# Substitutions in a minibinder against an ACT domain-containing protein

Target, an ACT domain-containing protein from Alphaproteobacteria: MLTMLRAEGRVPQSATRVFPTVQTACFSVTADADPGMLSRVLGPVAKRGLVIDRVNALREEGADPVLLIDMQVSGLDDQGRDIVAAVLSQTVGVRSVLVCDKHAGRAA

Starting design, a minibinder of 79 residues: SAEEELKRAVDQFENFIEMFKSYLDSGNEREKRSVKRRLHHHKKILENLLDTPAYRELFSEKKNVQKVFDEVLELAKKQ

Predicted structure:
């Protein structure tokens, strides 16, 4: 017999009824230019079992060098997107996180 | 190739342009500084690409690329 501590992690059938659309979130992260920073920024998405659609990372040179990391992630609902953004914002070395949904038009 | 690199740069900016506009309108000062840094970065990327004759020729033939470049310049000017 399965031990049933809490079954709330099981998705109710009514809650799984979603039209076949894919949400894509765009994250724009500005972070310290440290050796492990890119890995720390990519980690929260991987922990959720998602593969990043696209990522660009560039070290900006100059008086205040940073890593500029732009990533697109499909498969996050509004809550998941906001959780990832919050985790990134709390990550040591991350200076700012900008987030939005990518839409087929300018409906945002 | 030159066309692929230009398209990639334009596509990246287009994916984020609406986010940048939103944060410039209603973001806090830290968020606005981040957007300004990003706009400067994108502007430099596009300008560097246009220093190459093949990219400049392609740019002159593609209205959607010109529109994106103009939007980057307009947003940067407002800052």
């Amino acid at each position: 017999m399965l031990t049933m501590l809490r079954a709330e992690g099981r998705v109710p059938q009514s809650a799984t009824r979603v039209f076949p659309t894919v949400q894509t979130a765009c994250f724009s992260v500005t972070a310290d230019a440290d050796p492990g920073m890119l890995s720390r920024v990519l980690g929260p998405v991987a922990k959720r079992g998602l593969v990043i659609d696209r990522v660009n990372a560039l070290r900006e040179e100059g008086a205040d060098p940073v890593l500029l990391i732009d990533m697109q992630v499909s498969g996050l609902d509004d809550q998941g997107r906001d959780i990832v953004a919050a985790v990134l914002s709390q990550t040591v070395g991350v200076r700012s996180v900008l987030v939005c949904d990518k839409h087929a038009g300018r409906a945002a | 190739s030159a066309e692929e690199e230009l398209k990639r740069a334009v596509d990246q900016f287009e994916n984020f342009i609406e986010m940048f506009k939103s944060y410039l309108d209603s973001g806090n000062e830290r968020e606005k500084r981040s957007v300004k840094r990003r706009l400067h970065h994108h502007k430099k990327i596009l300008e560097n690409l246009l220093d190459t004759p093949a990219y400049r020729e392609l740019f002159s033939e593609k209205k959607n690329v010109q529109k994106v470049f103009d939007e980057v310049l307009e947003l940067a000017k407002k800052q």

The site lies mostly on the target's β-strands. It includes a largely nonpolar patch (C26, L98, V99, C100), small polar residues (S28, T30, S96) and acidic residues (E60, D64, D70). The binder meets it with helix 1, which carries F16, M19 and Y23, and helix 2, which carries S34, R37, R38 and H41.

All structures and binding effects here are computed, not measured. Each design is made from, and compared with, the best so far, called the incumbent.

## Design 1: M to K at position 19

If M to K at position 19 were adopted, would it be worth keeping?

Result: No, predicted binding declines. The binder's M19 rests against target C26, S28, L98, V99 and C100. The lysine variant cannot be placed reliably, so its contacts are unknown, but burying a charge in this mostly nonpolar patch is probably costly.

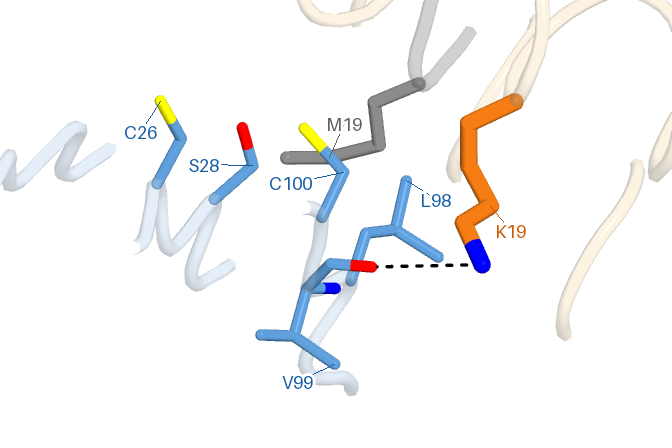
M to K at position 19, with the old side chain in gray, the new in orange, and target C26, S28 and L98 to C100 in blue. Dashes in these pictures mark polar contacts in a single prediction; the discussion ignores those that don't recur across predictions.

## Design 2: R to K at position 37

Is R to K at position 37 expected to keep, gain or lose binding?

Result: It is expected to lose binding. The binder's R37 forms salt bridges with target E60 and D64, hydrogen-bonds to the D64 backbone and lies against V66. No dependable complex emerges with lysine. Since the charge is unchanged, arginine's reach and broad hydrogen-bonding head may be what matter.

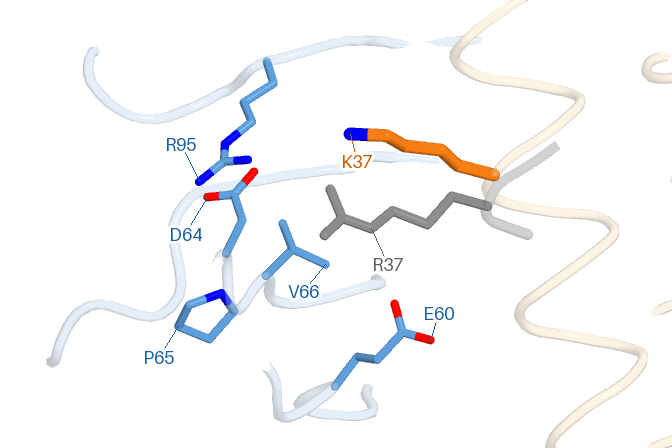
R to K at position 37, beside target E60, D64, V66 and R95.

## Design 3: D to Q at position 11, Y to I at position 23

Do D to Q at position 11 and Y to I at position 23 affect binding?

Result: They seem to: modelled binding weakens. On helix 1, D11 only grazes target R54, while Y23 covers target L98 and hydrogen-bonds to the V99 backbone. Isoleucine's side chain cannot make that bond, but the variant's placement is uncertain and neither substitution can be blamed alone.

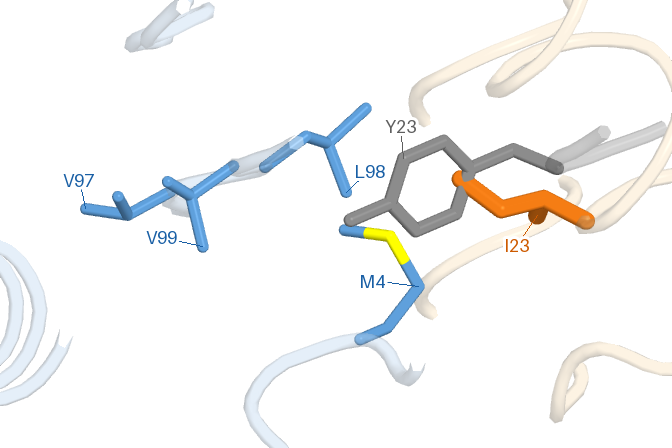
Y to I at position 23, near target M4, V97, L98 and V99.

## Design 4: R to N at position 8, S to K at position 22

Would R to N at position 8 with S to K at position 22 be worth keeping?

Result: Yes, predicted binding improves, and both are carried forward. Position 8 makes no lasting target contact before or after. S22 makes none either, but the longer K22 hydrogen-bonds to the backbone of target V99. That bond may outweigh the contacts lost between binder N15 and target Q72 and between binder F16 and target C26, though neither substitution is tested separately.

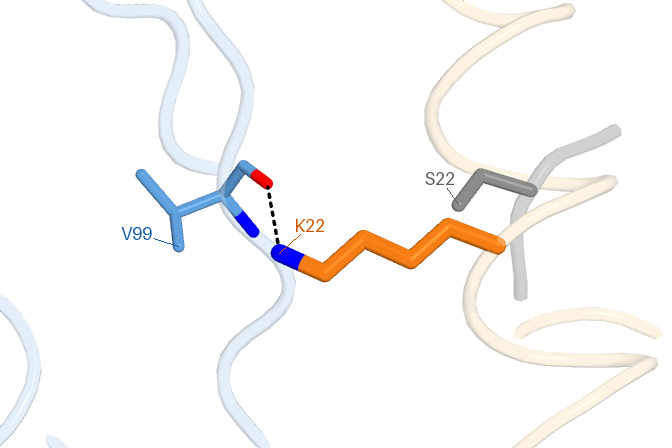
S to K at position 22, with target V99.

## Design 5: M to A at position 19

Should M to A at position 19 keep, gain or lose binding?

Result: It is predicted to keep about the same binding, and the incumbent stays. Alanine gives up methionine's broad contact and only brushes target V99 and C100, while binder K22 loses its backbone bond. New contacts may compensate: binder F16 settles against target C26 and F27, and binder N8 hydrogen-bonds to target R54.

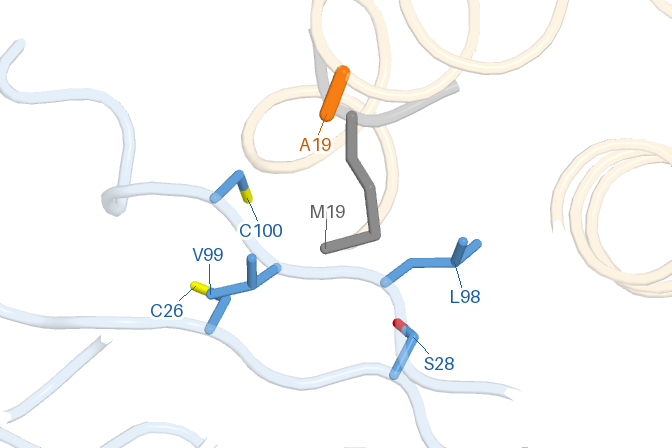
M to A at position 19, among target C26, S28 and L98 to C100.

## Design 6: H to R at position 41

Does H to R at position 41 affect binding?

Result: It seems to: computed binding improves, making this the incumbent. On helix 2, H41 touches target L68, whereas R41 lies along target L58. A long, positive side chain plausibly suits a leucine surface next to the acidic E60. Distant changes may contribute too: binder D11 gains bonds to target R54 and Q72, and binder E14 meets target R106, although binder R37 packs less closely against E60.

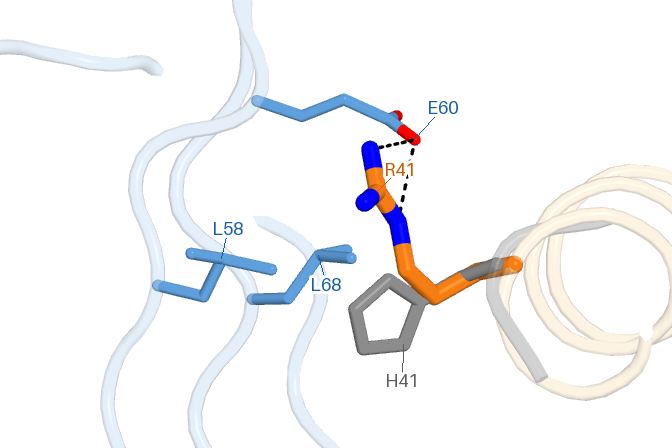
H to R at position 41, with target L58, E60 and L68.

## Design 7: D to Q at position 11, N to F at position 15

Are D to Q at position 11 and N to F at position 15 worth adopting together?

Result: No, predicted binding declines. Binder D11 has salt bridges to target R54, K102 and R106 and a hydrogen bond to Q72; neutral Q11 manages only a hydrogen bond to R54. Binder N15 touches target C26 and bonds to R106, while F15 drops that bond and spreads over C26, D70, M71 and Q72. The added packing apparently does not repay the lost polar interactions.

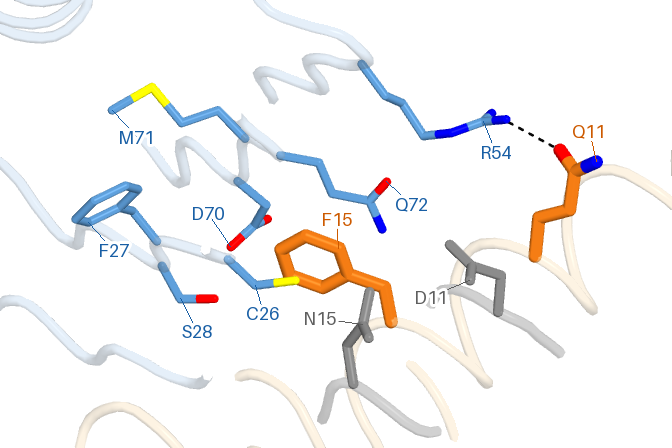
N to F at position 15 and D to Q at position 11, facing target C26, R54, D70, M71 and Q72.

## Design 8: E to Q at position 31

Is E to Q at position 31 likely to keep, gain or lose binding?

Result: It is predicted to gain binding and becomes the incumbent. Binder Q31 stays against target L98 and adds a hydrogen bond to the V97 backbone. An amide can donate to a backbone carbonyl where a carboxylate cannot, which probably explains the gain. It comes despite binder E14 and S34 losing their contacts with target R106 and S96, respectively.

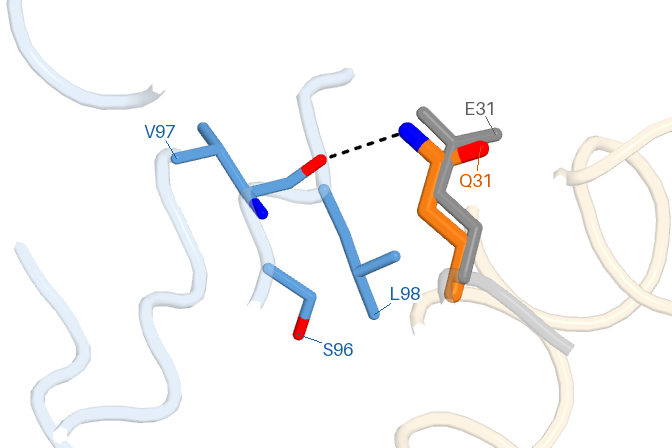
E to Q at position 31, alongside target S96, V97 and L98.

## Design 9: E to Q at position 14

Does E to Q at position 14 make a difference to binding?

Result: It doesn't appear to: predicted binding barely changes, and the incumbent stands. Binder E14 has no stable partner, while Q14 touches target R106 and bonds to the A107 backbone. Binder K7 and V10 also reach target A108. These contacts all involve the end of the target chain, which may be too mobile to offer much.

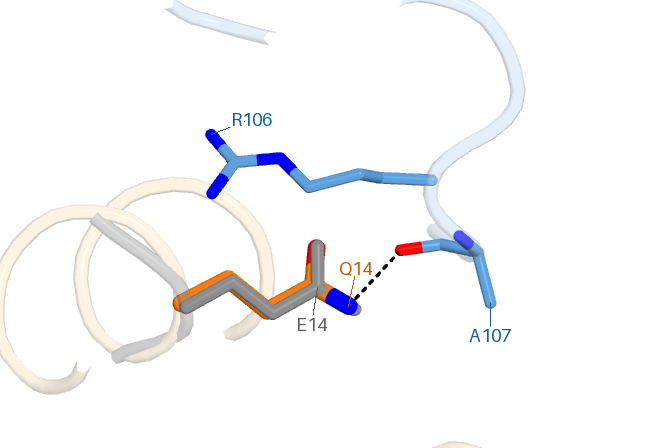
E to Q at position 14, with target R106 and A107.

## Design 10: R to E at position 30, R to K at position 37

Would R to E at position 30 with R to K at position 37 be worth retaining?

Result: No, modelled binding declines. Position 30 only skims target R95 and S96 with either charge. K37 loses arginine's salt bridges to target E60 and D64 and its contact with V66, though binder S34 regains its bond to target S96. Given design 2, lysine is the likelier cause.

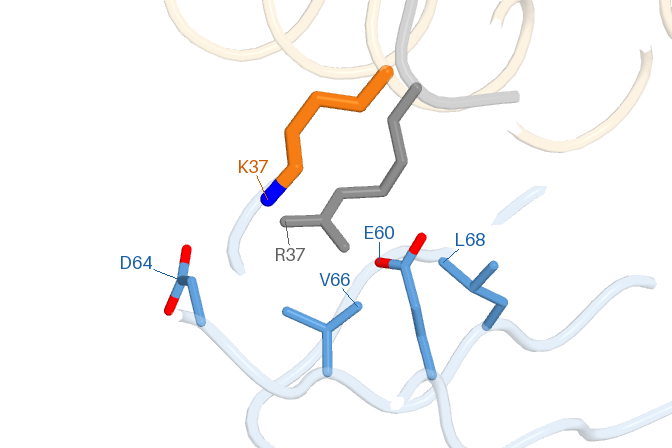
R to K at position 37, near target E60, D64, V66 and L68.

## Design 11: Y to L at position 23

Is Y to L at position 23 expected to keep, gain or lose binding?

Result: It is expected to lose a great deal. Leucine has neither the flat ring that Y23 lays on target L98 nor a hydroxyl for the V99 backbone. The variant has no reliable placement, so linking the loss to those features is an inference.

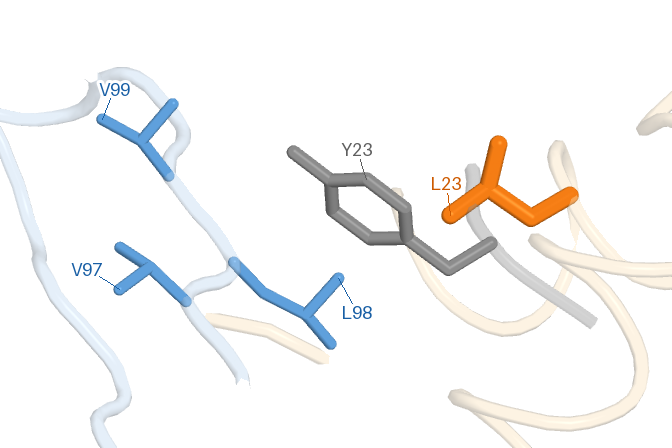
Y to L at position 23, beside target V97, L98 and V99.

## Design 12: Y to H at position 23

Does Y to H at position 23 affect binding?

Result: It seems to: predicted binding weakens. Histidine preserves the contact with target L98 and the V99 backbone bond, and also leans on V99, perhaps explaining why it fares better than leucine. Its shorter reach may shift helix 1: binder F16 and F20 gain contacts, while N8 and D11 lose hydrogen bonds to target R54 and Q72.

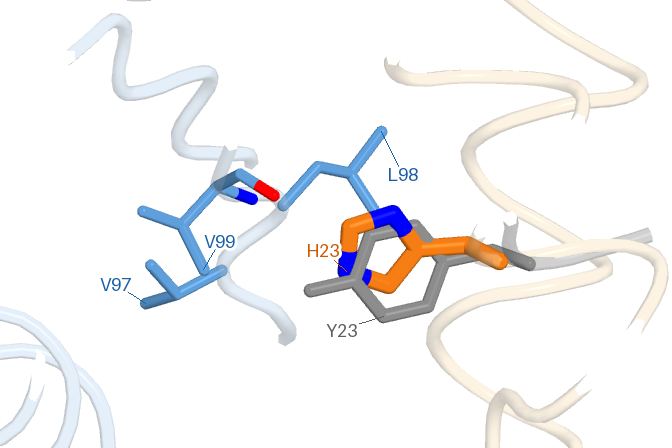
Y to H at position 23, beside target V97, L98 and V99.

## Design 13: F to H at position 16, S to E at position 34

If F to H at position 16 and S to E at position 34 were adopted, would they be worth keeping?

Result: No, computed binding falls sharply. Binder F16 has no persistent contact, whereas H16 hydrogen-bonds to target D70. E34 keeps serine's bond to target T30 and presses on T30 and S96. However, binder E18, V35 and R38 lose their packing against target C100, L98 and S28, respectively, suggesting that the pair disturbs the wider fit.

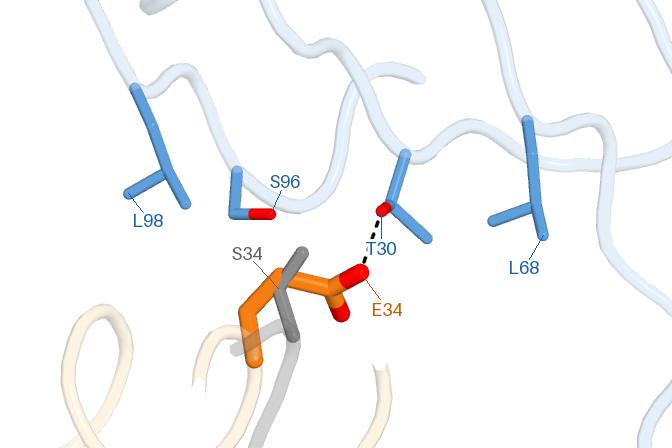
S to E at position 34, with target T30, L68, S96 and L98.

## Design 14: Y to S at position 23, R to Y at position 41

Should Y to S at position 23 with R to Y at position 41 keep, gain or lose binding?

Result: A large loss is predicted. Serine is probably too short to replace Y23 against target L98 and V99. In the incumbent, R41 lies on target L58 and also forms a salt bridge with E60, which tyrosine cannot do. The new complex is too uncertain to read, and either substitution could be responsible.

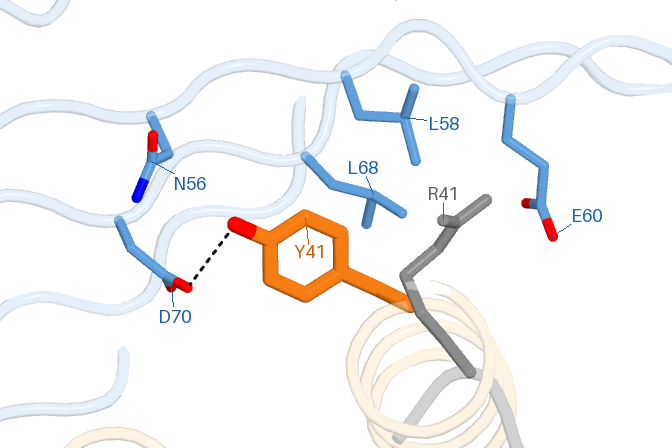
R to Y at position 41, among target N56, L58, E60, L68 and D70.

## Design 15: S to E at position 34

Does S to E at position 34 affect binding on its own?

Result: It seems to: modelled binding weakens greatly, so this substitution could account for design 13. E34 still bonds to target T30 and now presses against it. Yet binder Q31 loses its bond to target V97, R37 its salt bridge to target D64, and E18 its contact with target C100. A larger, charged side chain probably crowds a spot that suits serine.

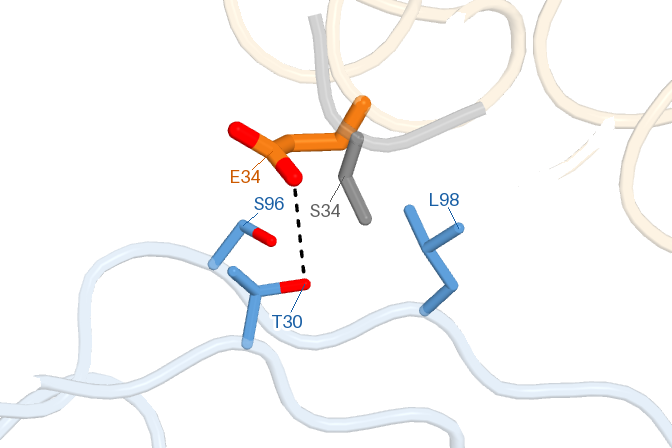
S to E at position 34, facing target T30, S96 and L98.

## Design 16: F to H at position 16

Would F to H at position 16 alone be worth keeping?

Result: No, predicted binding declines. Direct contacts explain little, since F16 has no consistent target partner and H16 only grazes target S28 and D70. Binder N8 and D11 lose bonds to target R54, Q72 and K102, so the nonpolar ring may help hold helix 1 in position.

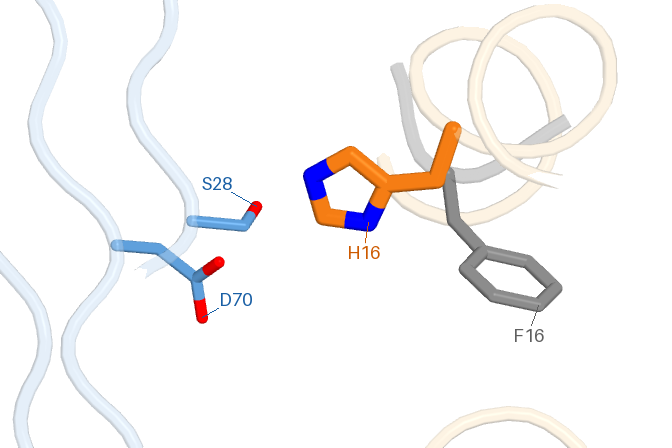
F to H at position 16, near target S28 and D70.

## Design 17: V to A at position 35

Is V to A at position 35 likely to keep, gain or lose binding?

Result: It is predicted to lose heavily. On helix 2, V35 sits against target L98, which alanine scarcely reaches. Binder D11 and E18 also lose contacts, although F16 and S34 gain some. Removing valine's branches plausibly leaves a gap in the nonpolar packing around L98.

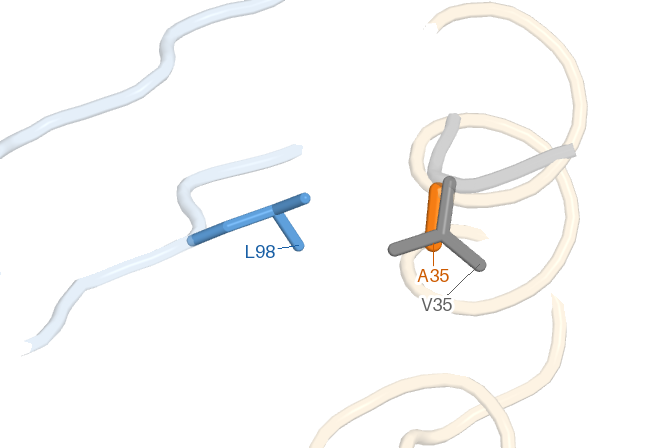
V to A at position 35, with target L98.

## Design 18: M to L at position 19

Does M to L at position 19 alter binding?

Result: It seems to: computed binding weakens. Leucine retains methionine's contacts with target L98, V99 and C100 but misses C26, F27 and S28. Lost contact alone is an incomplete explanation, because alanine is tolerated in an earlier incumbent. Leucine may fit poorly while leaving neighbours no room to compensate.

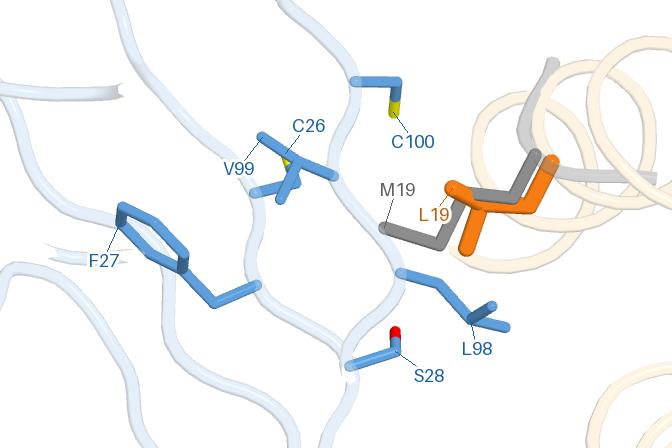
M to L at position 19, between target C26 to S28 and L98 to C100.

## Design 19: M to F at position 19

Is M to F at position 19 worth adopting?

Result: No, predicted binding declines. Phenylalanine reaches all of methionine's partners except target F27. Binder E18 leaves target C100, while binder E14 meets target R106. These modest changes do not clearly explain the decline, though a rigid ring may fit less easily than a flexible chain.

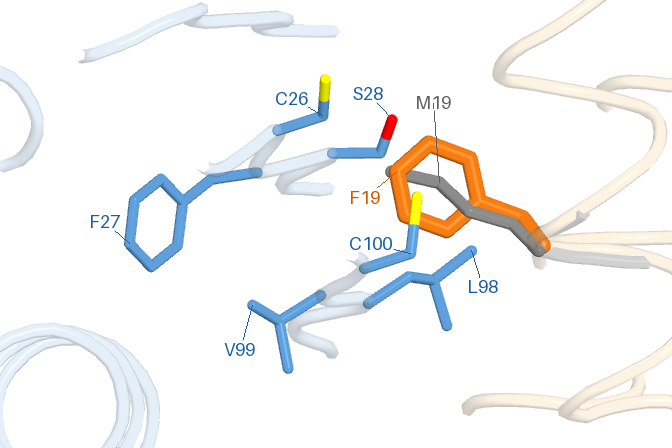
M to F at position 19, between target C26 to S28 and L98 to C100.

## The final design

The best overall is design 8, predicted to bind far better than the start, with a confidently modelled interface. It carries R to N at position 8, S to K at position 22, E to Q at position 31 and H to R at position 41.

Final sequence: SAEEELKNAVDQFENFIEMFKKYLDSGNERQKRSVKRRLHRHKKILENLLDTPAYRELFSEKKNVQKVFDEVLELAKKQ

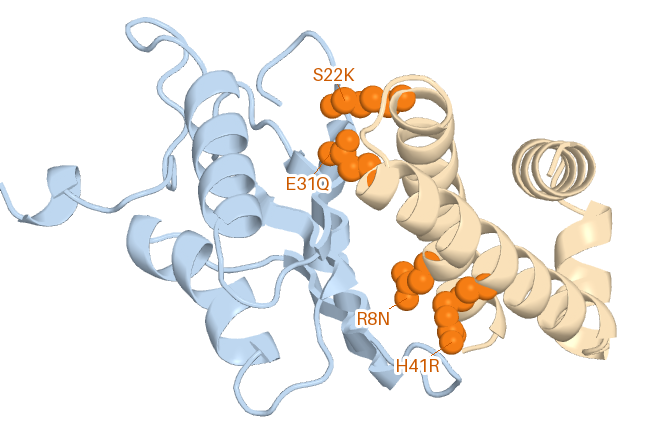
The final complex, with the target pale blue, the binder pale orange and side chains that differ from the start as orange spheres.

## What this target wants from a binder

The predictions favor a binder that surrounds target L98 and hydrogen-bonds to the backbone on either side. Binder M19, Y23, Q31 and V35 supply the packing, while K22 and Y23 bond to target V99 and Q31 to target V97. Position 23 does best with tyrosine, position 31 with an amide and position 35 with valine's nonpolar bulk. Position 19 favors flexible methionine, though alanine is tolerated where tested.

Toward the target's acidic residues, the models favor arginine: binder R37 pairs with E60 and D64, R41 with E60, and R38, never varied, with D70. They also favor keeping the binder's small S34 and nonpolar F16, and probably its acidic D11, which is changed only alongside other positions.

The predictions argue against lysine, leucine or phenylalanine at position 19, smaller residues at 23 or 35, histidine at 16, lysine at 37 and glutamate at 34. Extra contacts at the end of the target chain bring no clear predicted gain, and local gains that disturb the existing interface tend to fare worse.